# Minibinder variants against a bacterial four-helix bundle

The target was a bacterial four-helix bundle protein, possibly one domain of a longer chain. Its site combined helical surfaces with loop residues near the N-terminus and between helices. The binder was a 63-residue minibinder.

Target sequence: MYKDIKERTFEFGVRVVKMSEQLPNSKAGKVLGNQVLRSGTSIGANVEEAVAAFSTEDYIFKMNTALKEARETHFWLRLIKASELLKPSRLEAIINEAEEIKKILGAIVSKVKASQKSKIRSKKDIG

Starting binder: EDEISDDLFFVLKHDPGFLIVLLKNSKSPEEREELYQIMEVLKRKGYFSEENEKEFIEVYEAQ

Structure prediction before any mutation:
Amino acid sequence: MYKDIKERTFEFGVRVVKMSEQLPNSKAGKVLGNQVLRSGTSIGANVEEAVAAFSTEDYIFKMNTALKEARETHFWLRLIKASELLKPSRLEAIINEAEEIKKILGAIVSKVKASQKSKIRSKKDIG
Amino acid sequence: EDEISDDLFFVLKHDPGFLIVLLKNSKSPEEREELYQIMEVLKRKGYFSEENEKEFIEVYEAQ
Repeated sequence: MYKDIKERTFEFGVRVVKMSEQLPNSKAGKVLGNQVLRSGTSIGANVEEAVAAFSTEDYIFKMNTALKEARETHFWLRLIKASELLKPSRLEAIINEAEEIKKILGAIVSKVKASQKSKIRSKKDIG
Repeated sequence: EDEISDDLFFVLKHDPGFLIVLLKNSKSPEEREELYQIMEVLKRKGYFSEENEKEFIEVYEAQ
């Protein structure tokens, strides 16, 4: 079954929530858990805001914000893995999904911007 | 084979809600009809839910 980016980032947020509950009650576990929980759940929140956008520029802004959060989340997950706060094998899939979400969001932003430039050039030729 | 550009198709495949953003910003009846046809293509390909279609039609009819 095909999932759009809205569904995909929502489900990713759920996985982040569940993973964060498994982190140790150490100082590092609590701090990194709070960081990844905030950034990881913000991705989908910003994608949701983008679909309600009033303009293409607002859409791009919201998707860029989601992309920023995805990059941050990917960093925290890699740090958690490298620090062995959870068994590394348990983090491989969620790290891979964070990377895929980054790639999709980046491509969406790039391709929407390219579409806008084409329209602007066409209008300029009427002079 | 599709009438949708590769770039636009990629965006709409991953985020069909963007079609509704385009509709809200459409500038002519010709563009509105083009967006309607794009919605039909996405539906046939399985990328446009009943919820997406309901919202699209509400915006389309309000214009």

All structures and binding outcomes here were computed predictions, not measurements. Each trial mutated the running best, initially the starting binder. Residues belong to the binder unless marked as the target's.

## Trial 1: F9A

With F9A in place, predicted binding was about the same as for the running best. Neither phenylalanine nor alanine at this helix 1 position made lasting contact with the target, so the ring seemed dispensable for the interface. The mutation was not kept.

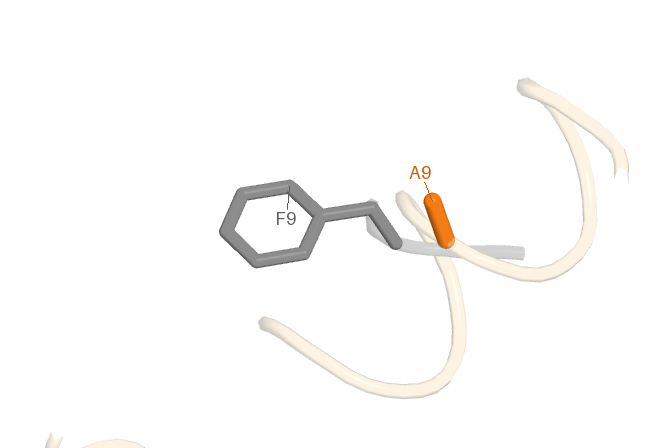
F9A, with the old side chain gray and the new one orange; target residues, otherwise blue, are too distant to appear. The close-ups each come from a single predicted structure, whose polar contacts are dashed; some don't hold up in repeat predictions, and the text doesn't count them.

## Trial 2: V11L, D15F, P16K

The V11L, D15F and P16K combination hurt predicted binding badly. V11 in helix 1 had rested against target I108, K111 and V112, loop residue D15 had hydrogen-bonded to target Y59, and P16 had touched target D4. The variant could not be placed reliably. Crowding by larger side chains was plausible, but no mutation could be singled out.

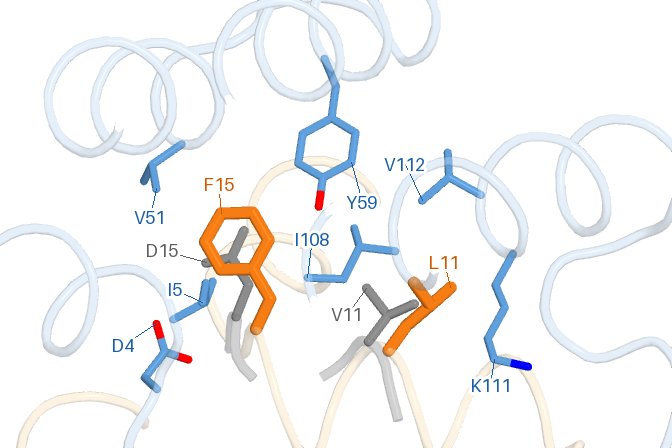
D15F and V11L near target I5, Y59, I108 and V112.

## Trial 3: F18D

The model said F18D greatly weakened the interface. F18 in helix 2 had lain against target T56, Y59 and V112, whereas the aspartate variant had no dependable bound arrangement. A short, charged group was probably a poor cover for this largely nonpolar patch.

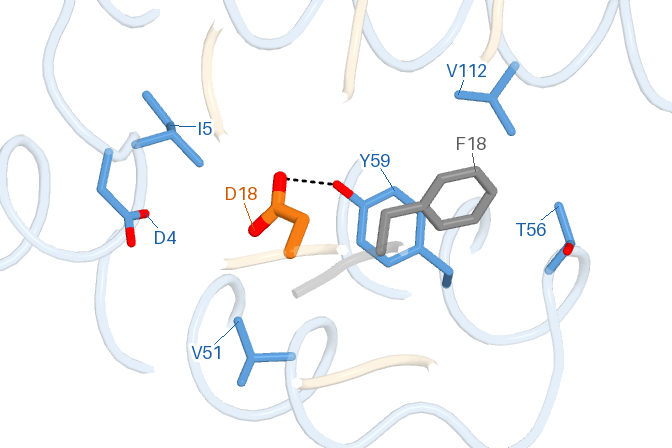
F18D beside target T56, Y59 and V112.

## Trial 4: D15L

The takeaway for D15L was that predicted binding deteriorated sharply. Leucine reached further target residues, including V47, V51 and M63, but gave up the hydrogen bond to target Y59. The salt bridge from E31 to target K119 also disappeared. Extra nonpolar contact apparently did not repay the cost of fitting leucine here.

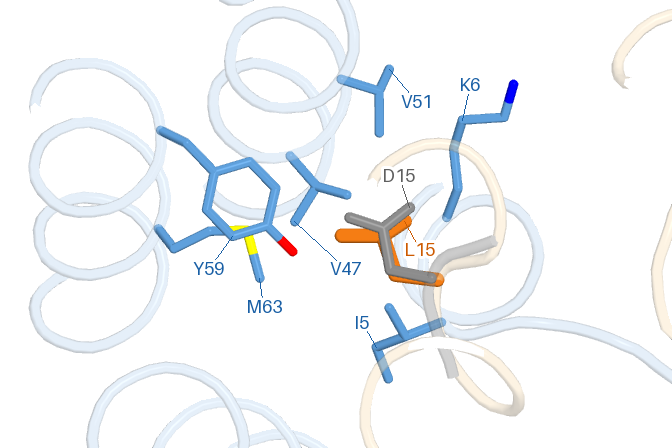
D15L among target I5, V47, V51, Y59 and M63.

## Trial 5: D7N, V11A, P16K

The D7N, V11A and P16K variant was expected to bind far less tightly than the running best. No reliable complex emerged. Asparagine removed the charge behind D7's salt bridge to target K111, alanine shortened a packing side chain, and lysine replaced the rigid proline starting helix 2. Any of these could have contributed.

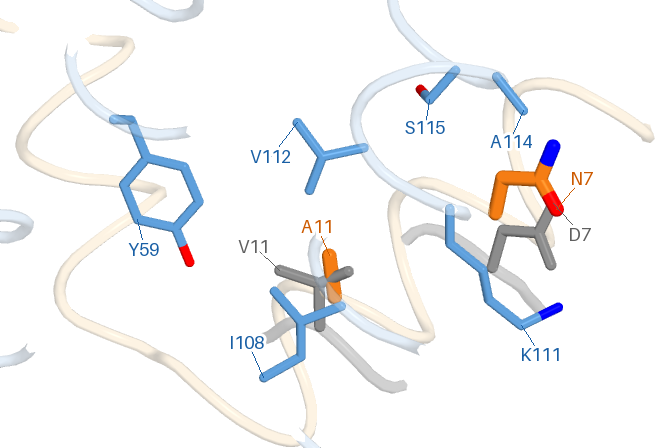
D7N and V11A facing target I108, K111 and V112.

## Trial 6: D15S

Taken on its own, D15S appeared to favor binding in the model. Serine preserved the hydrogen bond to target Y59, although aspartate's packing against target I5 and Y59 was lost, as was E31's salt bridge. A small, neutral hydroxyl was probably easier than a carboxylate to bury among nonpolar neighbors. This variant became the running best.

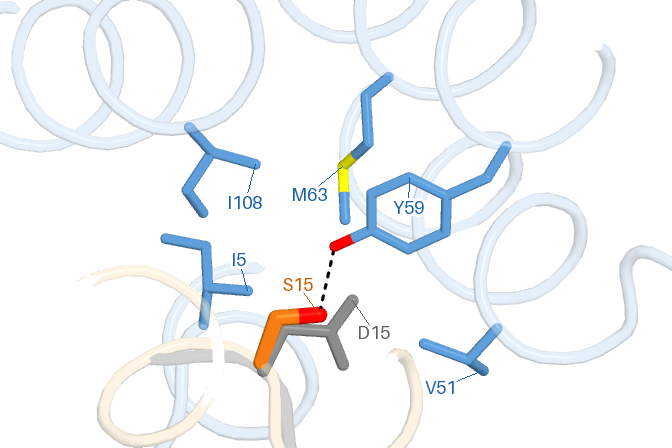
D15S with target I5, V51, Y59 and M63.

## Trial 7: F18Y

With F18Y in place, computed binding roughly matched the running best. Tyrosine retained the ring's contacts with target T56, Y59 and V112 and added a hydrogen bond to that threonine, while H14 gained one to target Y2. These bonds brought no clear benefit, and F18 stayed.

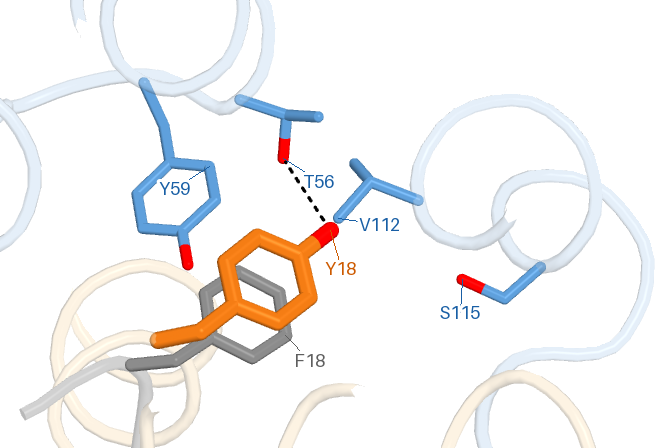
F18Y against target T56, Y59 and V112.

## Trial 8: V11D

The V11D mutation severely hurt modeled binding. Aspartate still touched target V112 but lost valine's contacts with target I108 and K111, and formed no salt bridge with the lysine. The position seemed to need nonpolar packing despite the nearby positive charge.

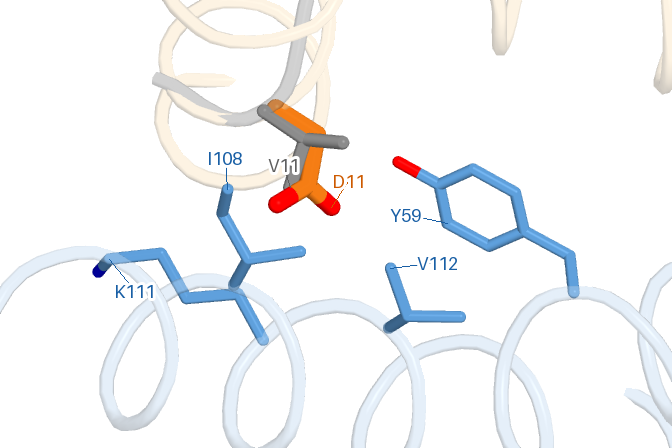
V11D opposite target I108, K111 and V112.

## Trial 9: V11K, G17T, K24F

The model said V11K, G17T and K24F together made the interface much weaker. Previously, V11 had supplied nonpolar packing, G17 had grazed target V51, and K24 had hydrogen-bonded to the backbone of target A52 while leaning on target F54. The variant's placement was too uncertain to separate the effects of added charge, added bulk and a missing hydrogen-bond donor.

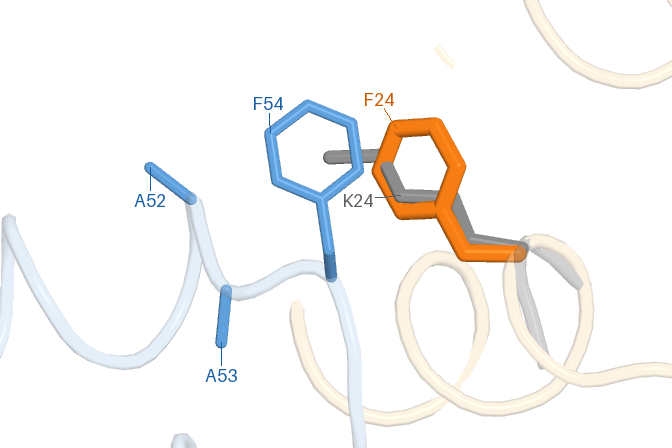
K24F, overlaid on the earlier design's pose, near target A52, A53 and F54.

## Trial 10: S15M

For S15M, the takeaway was a steep fall in predicted binding. Methionine traded the hydrogen bond to target Y59 for packing against target I5, V47, V51, Y59 and M63, and V21 lost contact with target S55. As with leucine, a bulky nonpolar group seemed ill-suited to this loop position.

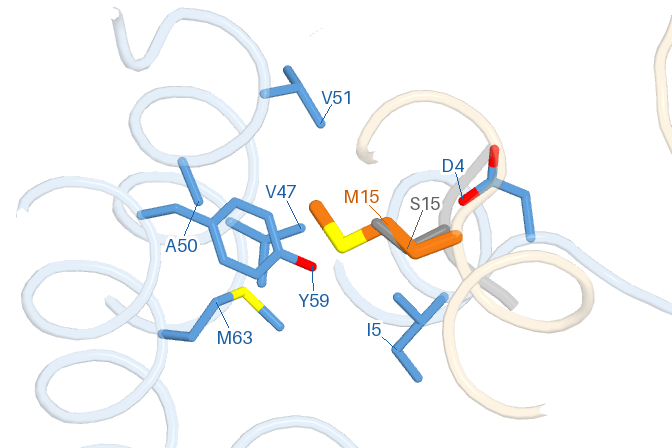
S15M among target I5, V47, V51, Y59 and M63.

## Trial 11: S15L, P16R, V21L

The S15L, P16R and V21L variant was predicted to bind much less tightly than the running best. It gave no trustworthy arrangement to inspect. Leucine at position 15 had already fared poorly alone, but replacing P16 beside target D4, or enlarging V21 against target V51, A53, S55 and Y59, might also have mattered.

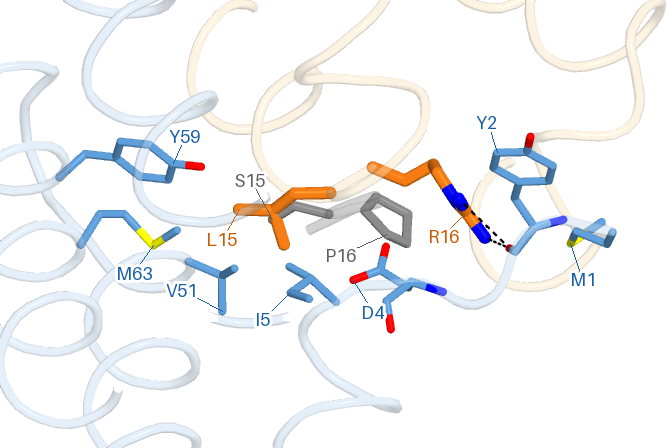
S15L and P16R near target Y2, D4, I5 and Y59.

## Trial 12: N25E

By itself, N25E appeared to favor modeled binding. Asparagine at this helix 2 position had only brushed target F54, S55 and T56. Glutamate settled against target S55 and T56, hydrogen-bonding to the threonine's backbone and side chain. Its extra length probably brought these donors within reach. N25E joined D15S in the running best.

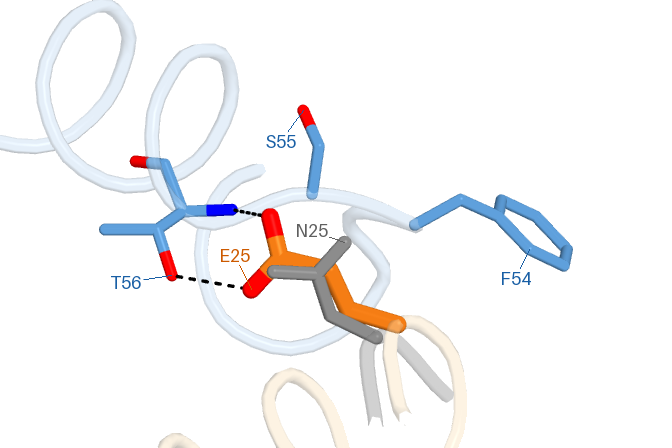
N25E beside target F54, S55 and T56.

## Trial 13: S15E

With S15E in place, predicted binding was weaker than for the running best. Glutamate kept the hydrogen bond to target Y59 and added packing, but V21 lost contact with target V51, and K24 lost its bond to target A52. The hydrogen bond alone therefore seemed insufficient, with small size and neutrality probably mattering too.

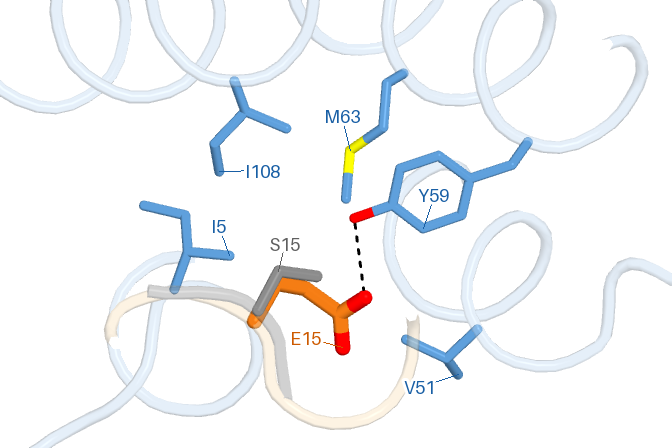
S15E with target I5, V51, Y59 and M63.

## Trial 14: V21Y

The V21Y mutation did great harm to computed binding. Valine in helix 2 had fitted against target V51, A53, S55 and Y59, while the tyrosine variant found no convincing placement. The ring was probably too large for that space.

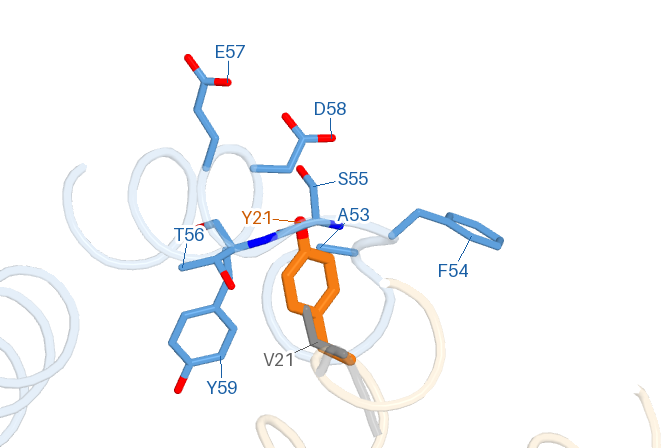
V21Y, overlaid on the earlier design's pose, near target A53, S55 and Y59.

## Trial 15: F18Y, K24R, P29K

The model said F18Y, K24R and P29K jointly strengthened the interface. Y18 added a hydrogen bond to target T56. Where lysine had bonded to the backbone of target A52, R24 bonded to that of target V51 and A53 and lay against target A52 and F54, consistent with arginine's broad donor group. Position 29 in helix 3 remained out of steady contact, and K13 lost its backbone bond to target Y2.

F18Y alone had been neutral in an earlier design, but the other mutations were never isolated, so credit stayed with the set. All three entered the running best.

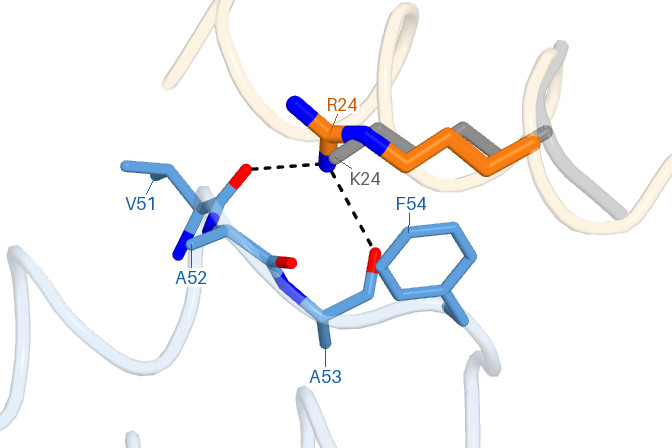
K24R alongside target V51, A52, A53 and F54.

## Trial 16: E1R, F10D, L22N

The takeaway for E1R, F10D and L22N was that modeled binding deteriorated. F10 in helix 1 had covered target A107 and K111. Aspartate left the alanine and formed a salt bridge to the lysine, while D7 lost its own. Position 1 made no lasting contact and position 22 only marginal ones, before and after. Losing packing merely to relocate a salt bridge was a possible, untested explanation.

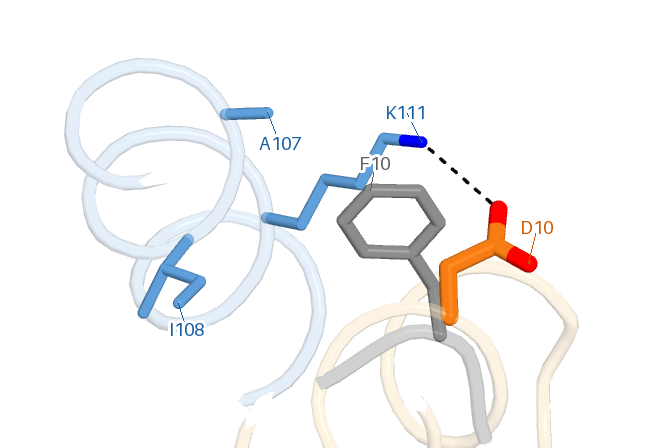
F10D facing target A107, I108 and K111.

## Trial 17: S15I

The S15I variant was expected to bind less tightly than the running best. Isoleucine contacted target I5, V51, M63 and I108 but could not hydrogen-bond to target Y59. Again, nonpolar bulk seemed a poor substitute for a small hydroxyl.

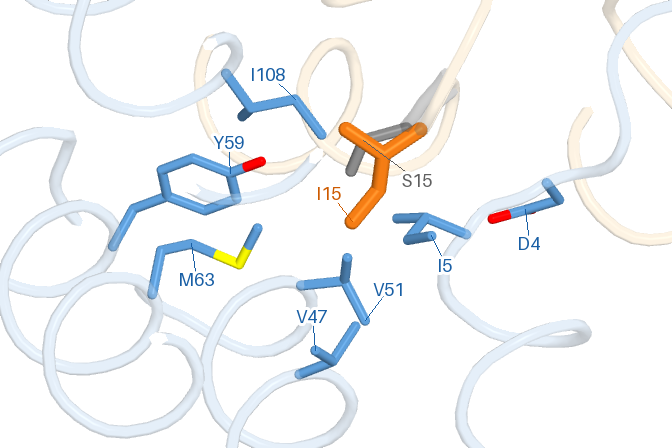
S15I among target I5, V51, Y59, M63 and I108.

## Trial 18: D2V, E25D, V59I

Taken together, D2V, E25D and V59I appeared binding-neutral in the model. D25 kept the hydrogen bond to the backbone of target T56, lost the one to its side chain, and sat near the like-charged target E57. Y18 also lost its bond to target T56. Positions 2 and 59 made no steady target contact. The contacts did not explain why these losses were tolerated, and the running best stood.

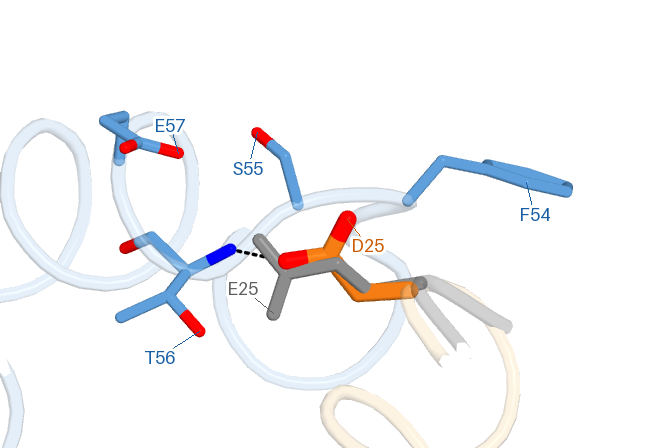
E25D near target S55, T56 and E57.

## The overall best design

The best design came from trial 15 and carried D15S, F18Y, K24R, N25E and P29K. Its interface was confidently modeled, and its predicted binding was far better than the starting binder's.

Final binder: EDEISDDLFFVLKHSPGYLIVLLRESKSKEEREELYQIMEVLKRKGYFSEENEKEFIEVYEAQ

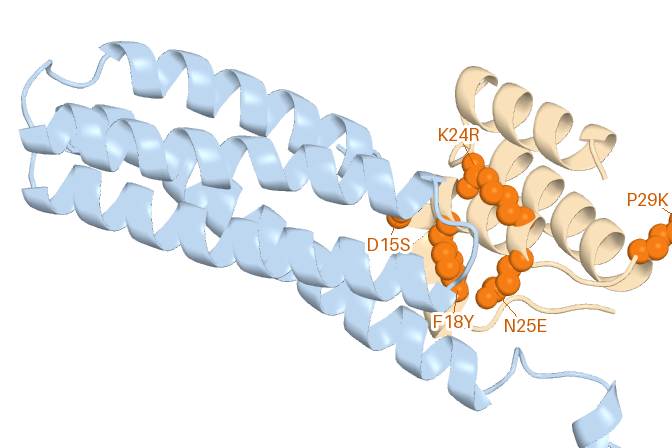
The final complex, with the target pale blue, the binder pale orange and side chains differing from the start as orange spheres.

## What this target wants from a binder

In helix 1, the predictions favored a compact nonpolar V11 against target I108, K111 and V112, accompanied by an aromatic F10 and a salt-bridging D7. H14, never mutated, made a backbone-to-backbone hydrogen bond with target I5. At loop position 15, they favored small, neutral serine bonded to target Y59.

In helix 2, they favored phenylalanine or tyrosine at 18, a compact valine at 21, and an acidic residue at 25 reaching the backbone of target T56. The best design also offered arginine at 24 as a donor to the target backbone.

The predictions argued against aspartate at 11 or 18, a large ring at 21, and bulky or charged residues at 15, even when those touched more of the target.